The target was a bacterial transcription factor zinc-finger domain-containing protein.

Target sequence: MNCPVCRKAMVVLELNQVEIDYCVACGGIWLDAGELELLLGNSGAKDDVLKSFTPDTGTKERKIRCPICSKKMIKVICGKENKVLIDRCPNNDGLWFDEGELYQIVKMGGLGENDKVTEMLKDMLGAHLFTDEHRRVRR

Starting minibinder sequence: NDNFIELEEYTIKIKGEEYNVLEVRIPRRYGFIFLKLLFKLGLNPYRAIFEEDSFTAFIKELKKKKKEFKEKDKITKKVLKIIKALQ

All structures and binding effects described here are computational predictions, not measurements.

The variant F32→Y/K36→R was predicted to diminish binding. In the binder's first helix, F32 had rested against target L13, M120, D123 and M124, while K36 had hydrogen-bonded to the backbone of target V24. The variant could not be placed reliably on the target. An added hydroxyl in a greasy site or a bulkier charged group may have interfered.

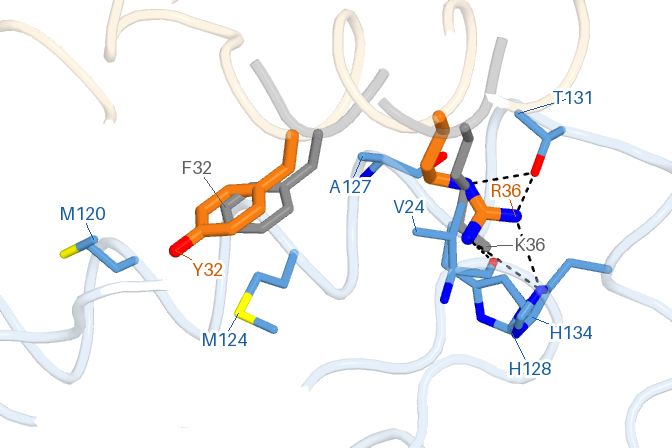
F32→Y/K36→R near target V24, M120, M124 and H128, with old side chains in gray, new ones in orange and target residues in blue. Each close-up shows one of several predicted models, with close polar atoms joined by dashes; a bond that most other predictions lack is treated as absent in the text.

I33→T left the ranking about the same. In the same helix, isoleucine had packed against target A127 and F130, which the smaller, more polar threonine only grazed. Binder K36 also lost its hydrogen bond to target V24. Neither loss seemed to matter much here.

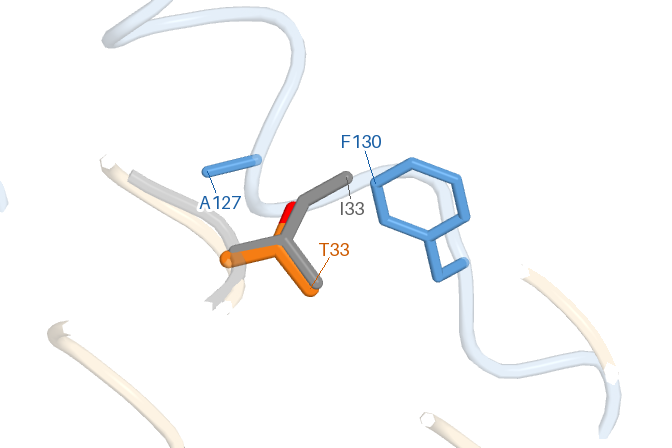
I33→T beside target A127 and F130.

F58→Y/V79→A was predicted to boost binding greatly and became the parent sequence. Neither position, in the binder's fourth strand and second helix respectively, made lasting target contact before or after. Elsewhere, binder R28 and R47 gained salt bridges to target E119 and E14 respectively, while binder F50 left target L13. The pair may have acted indirectly, by adjusting how the binder's fold presented its interface.

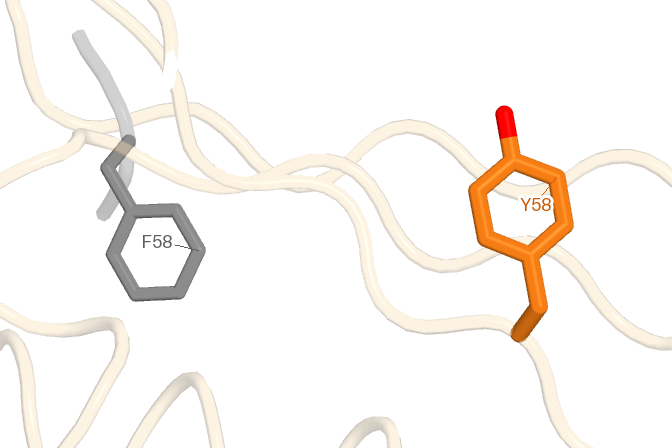
F58→Y, with the old binder overlaid on the new pose and no target residue close enough to draw.

R28→Q/Y46→T ranked far lower than the parent sequence. R28, in the first helix, had formed salt bridges with target E119 and D123, whereas neutral glutamine made no stable contact. In the third strand, threonine kept tyrosine's backbone hydrogen bond to target V12. The pose shifted, and binder L35 and F39 lost packing. Losing the positive charge is a plausible cause, though the substitutions were not tested separately.

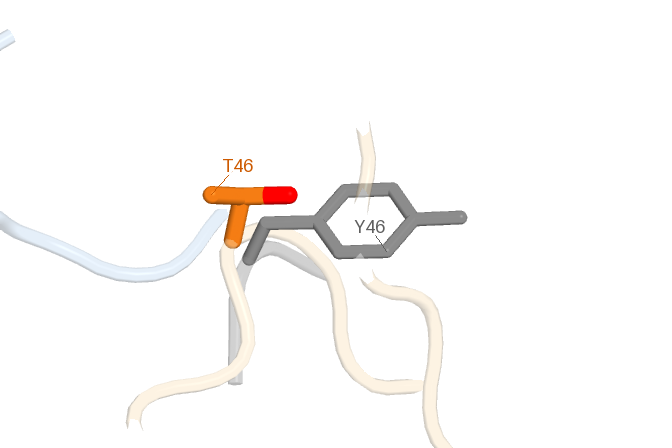
Y46→T, with no target residue close enough to draw.

F50→K/E52→K was a much poorer predicted binder. F50, in the third strand, had made a backbone hydrogen bond to target E14 and lain against L15, E119, M120 and D123. Lysine kept only the M120 packing and formed a salt bridge with D123, which binder R28 lost. Loop residue 52 gave up a faint contact with target K116. The new salt bridge apparently could not make up for the ring's broad contact.

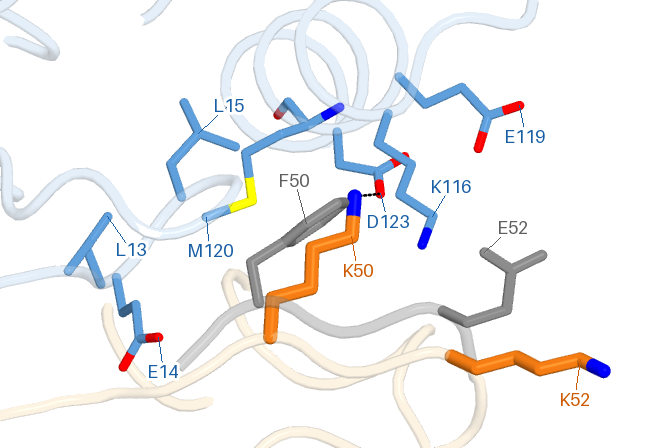
F50→K/E52→K near target E14, L15, K116, M120 and D123.

F32→V/R47→L was expected to hurt binding badly. Binder F32 had spanned target L13, Y22, M120, D123 and M124, but the short valine reached only M124. In the third strand, leucine could not replace R47's salt bridges with target E14 and E19, and merely brushed V12. Both the underfilled hydrophobic site and the lost charge pairing could have contributed.

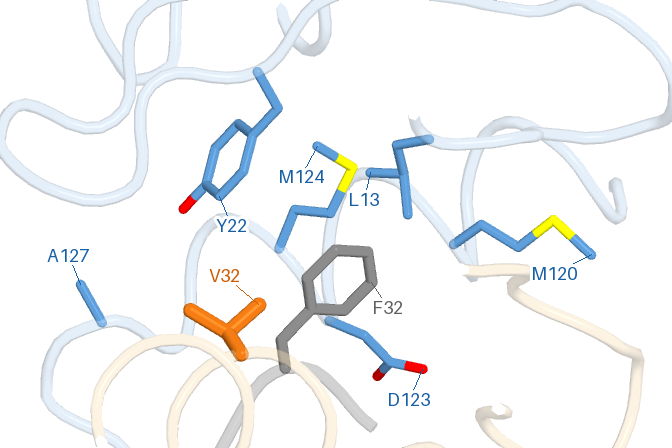
F32→V among target L13, Y22, M120 and M124.

On its own, F32→Q ranked far lower. Glutamine touched target M124 and L125 but gave up the ring's other contacts, and neighbouring binder I33 came away from target A127 and F130. This single substitution suggested that the site needs a large nonpolar side chain, in keeping with the earlier tyrosine and valine variants.

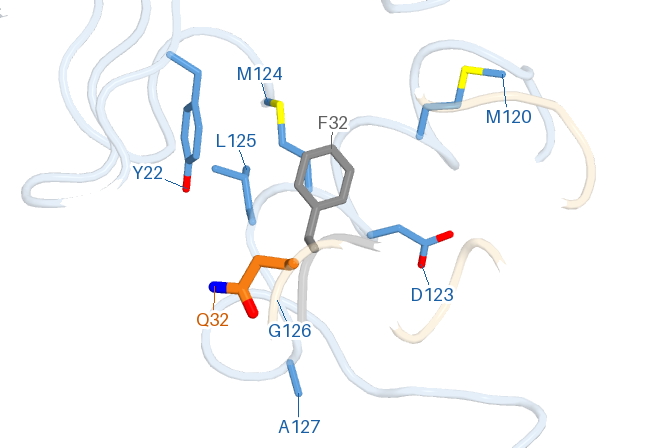
F32→Q near target Y22, M120, M124 and L125.

With L35→R/K36→N, binding was predicted to diminish sharply. In the parent's first helix, L35 had leaned on target Y22, and K36 had run along target V24, A127 and H128. No dependable pose emerged for the variant. Arginine may have put charge on a nonpolar contact, and asparagine may have been too short to stand in for lysine.

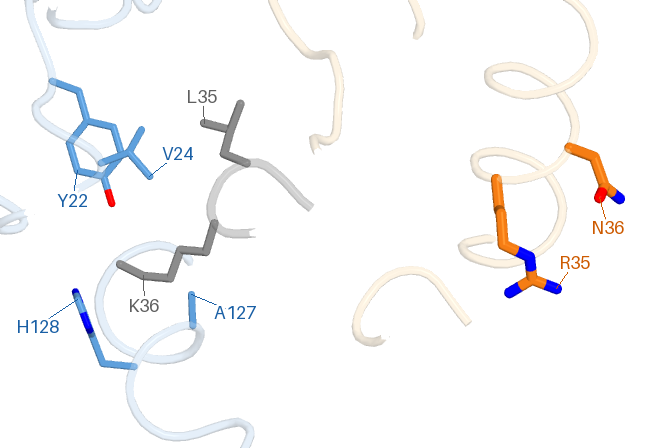
L35→R/K36→N, overlaid on the earlier design's pose, near target Y22, V24, A127 and H128.

I49→A ranked lower. This third-strand isoleucine had packed against target E14, which alanine scarcely reached, and binder R28 lost its salt bridges to target E119 and D123. Alanine offers less surface and favors strands less than isoleucine does, so it may have loosened this edge of the interface.

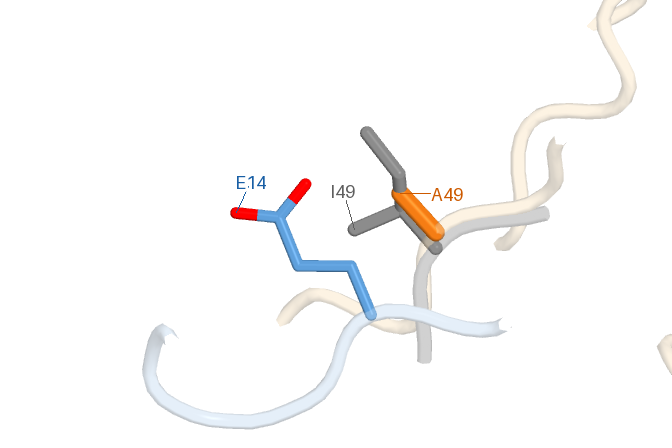
I49→A beside target E14.

F32→E/F39→P was expected to hurt binding severely. Besides removing F32 from its hydrophobic site, it replaced the ring that had covered target K8, V24 and A25. The variant had no reliable placement. Burying a carboxylate near target D123 would be costly, and proline could have disrupted the binder's first helix.

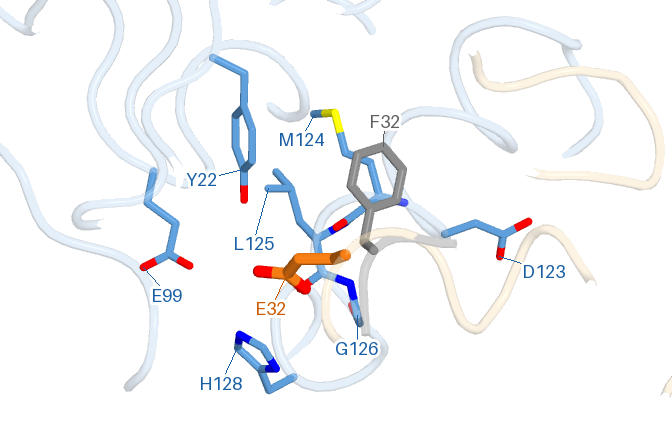
F32→E near target Y22, D123 and M124.

I49→Y made no clear difference to predicted binding, and the parent sequence was kept. Tyrosine packed against target E14 as isoleucine had. Taken with the alanine variant, this suggested that the position needs a sizeable, strand-friendly side chain but not a particular shape.

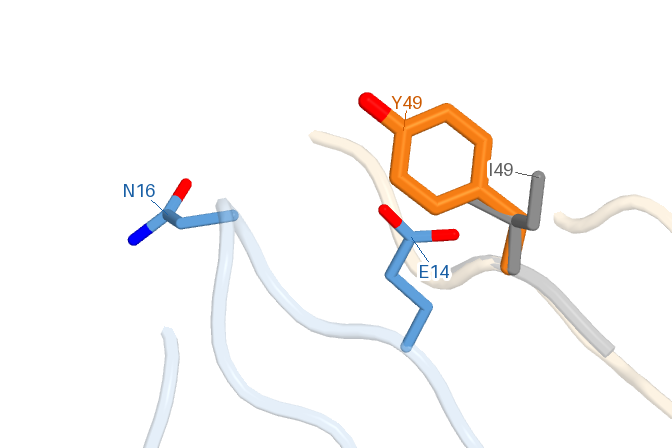
I49→Y near target E14 and N16.

R29→V/K36→E was a poorer predicted binder. Position 29, in the first helix, had no persistent target contact with either residue. Glutamate at 36 still lay against target V24 and hydrogen-bonded to H128, but lost lysine's bond to the V24 backbone, whose carbonyl needs a donor. Binder R28 also lost its salt bridges, so the drop could not be pinned on that bond alone.

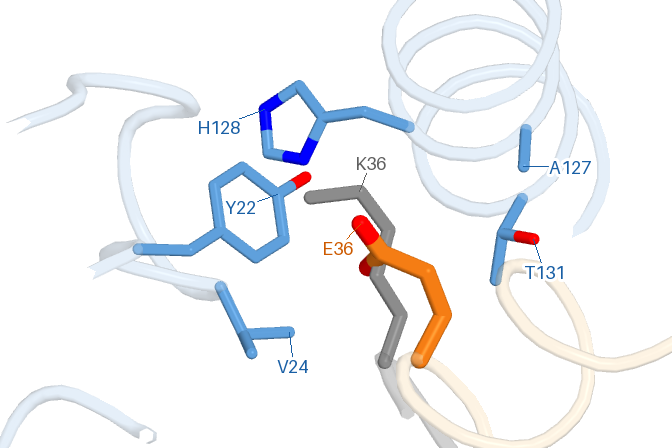
K36→E near target V24, H128 and T131.

K36→Y/R47→E was predicted to diminish binding strongly. Tyrosine touched only target T131, abandoning lysine's contacts around V24. Glutamate at 47 sat close to target E14 and E19, probably turning attraction into repulsion, and the backbone hydrogen bond between binder Y46 and target V12 disappeared.

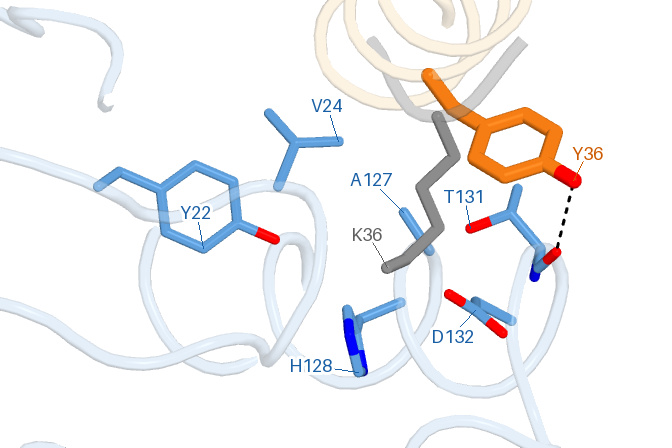
K36→Y near target V24, H128 and T131.

F39→G/E51→Q ranked lower. Glycine retained only a trace of contact with target V24, where phenylalanine had covered K8, V24 and A25. Loop position 51 stayed clear of the target. Binder R28 lost its salt bridge to target D123, and binder Y46 its bond to V12. The missing ring and glycine's tendency to loosen helices are likely explanations.

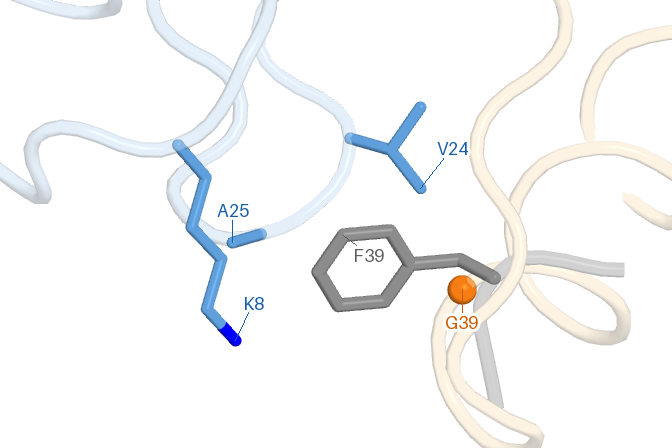
F39→G near target K8, V24 and A25.

T11→I was expected to help binding and became the new parent sequence. Neither residue at this position in the binder's first strand held any contact with the target, so the contacts did not explain the gain. A more hydrophobic strand residue may have steadied the fold.

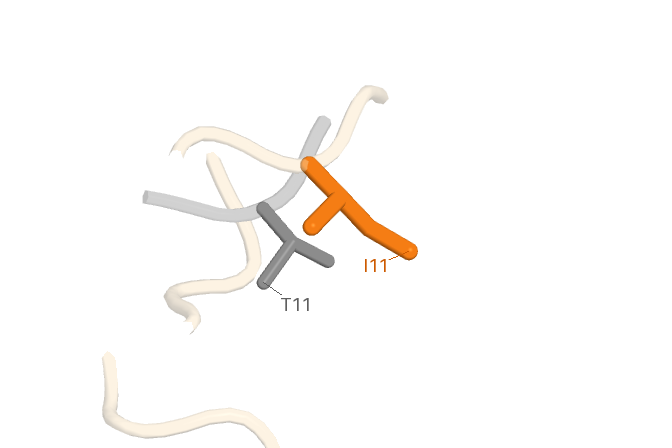
T11→I, with no target residue close enough to draw.

F39→H/P45→A ranked higher and was carried forward. Histidine kept phenylalanine's packing on target K8, V24 and A25, and loop residue 45 still only skimmed target V11. Binder F50 lost a contact with target K116. A more polar ring may suit this site, or removing proline may have relaxed the loop, but the contacts did not show which mattered.

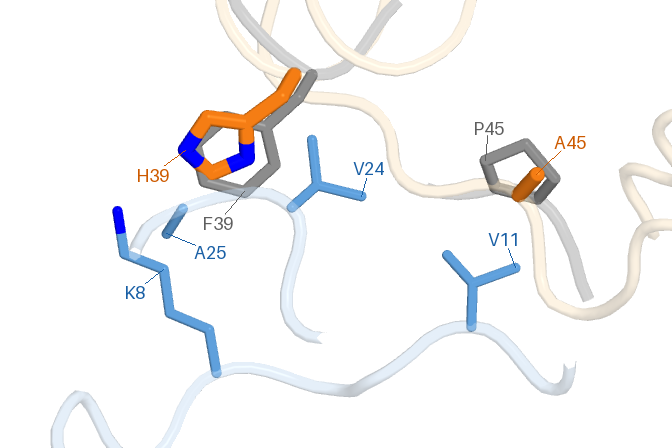
F39→H/P45→A near target K8, V11, V24 and A25.

A45→M ranked far lower. Methionine packed against target V11, which alanine had hardly reached, but binder H39 lost its contact with target K8. The long side chain may have crowded a spot that accommodated the compact alanine and proline.

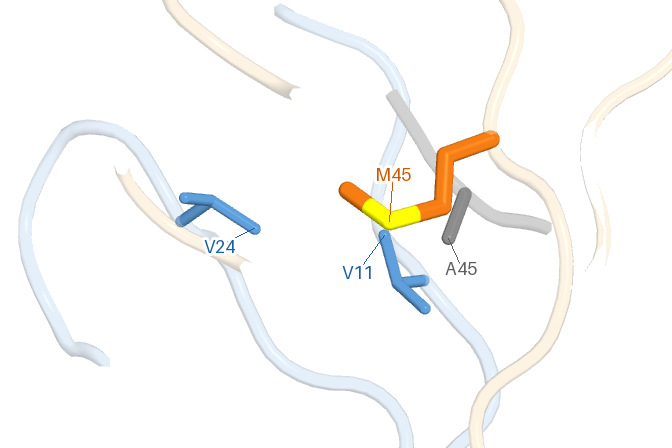
A45→M near target V11 and V24.

The best design carried T11→I/F39→H/P45→A/F58→Y/V79→A. It ranked far higher than the starting sequence, and its interface was predicted with confidence.

Final sequence: NDNFIELEEYIIKIKGEEYNVLEVRIPRRYGFIFLKLLHKLGLNAYRAIFEEDSFTAYIKELKKKKKEFKEKDKITKKALKIIKALQ

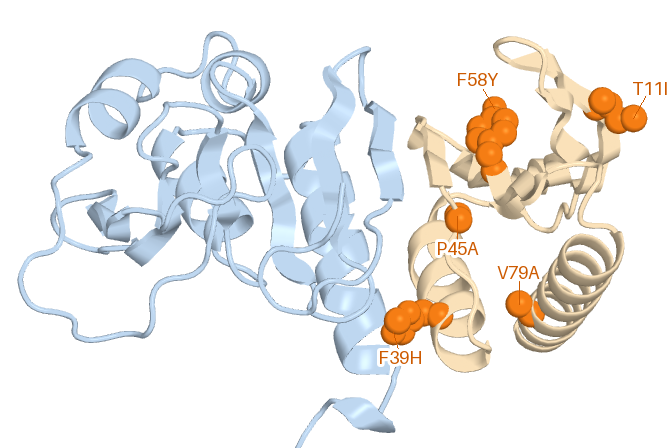
The final complex, with the target in pale blue, the binder in pale orange and the side chains that differ from the start as orange spheres.

The predictions favored a binder that laid a helix across the target's hydrophobic surface and paired a strand with the target's backbone at V12 and E14, here through binder residues 46, 48 and 50. The clearest side-chain preference was phenylalanine at binder position 32, against target L13, Y22, M120 and M124. Position 49 did better with a sizeable residue and position 45 with a compact one, while position 33 tolerated threonine.

Paired substitutions gave less certain support for arginines at binder positions 28 and 47, facing target E119/D123 and E14/E19 respectively. They also pointed to leucine at 35 against target Y22, lysine at 36 to reach the target's V24 backbone, a ring such as histidine at 39, and phenylalanine at 50. Away from the interface, isoleucine at 11 and the combination of tyrosine at 58 with alanine at 79 were favored.

The changes predicted to be worth avoiding were small or polar residues at 32, removal or reversal of the interface's positive charges, glycine or proline at 39, and a long side chain at 45.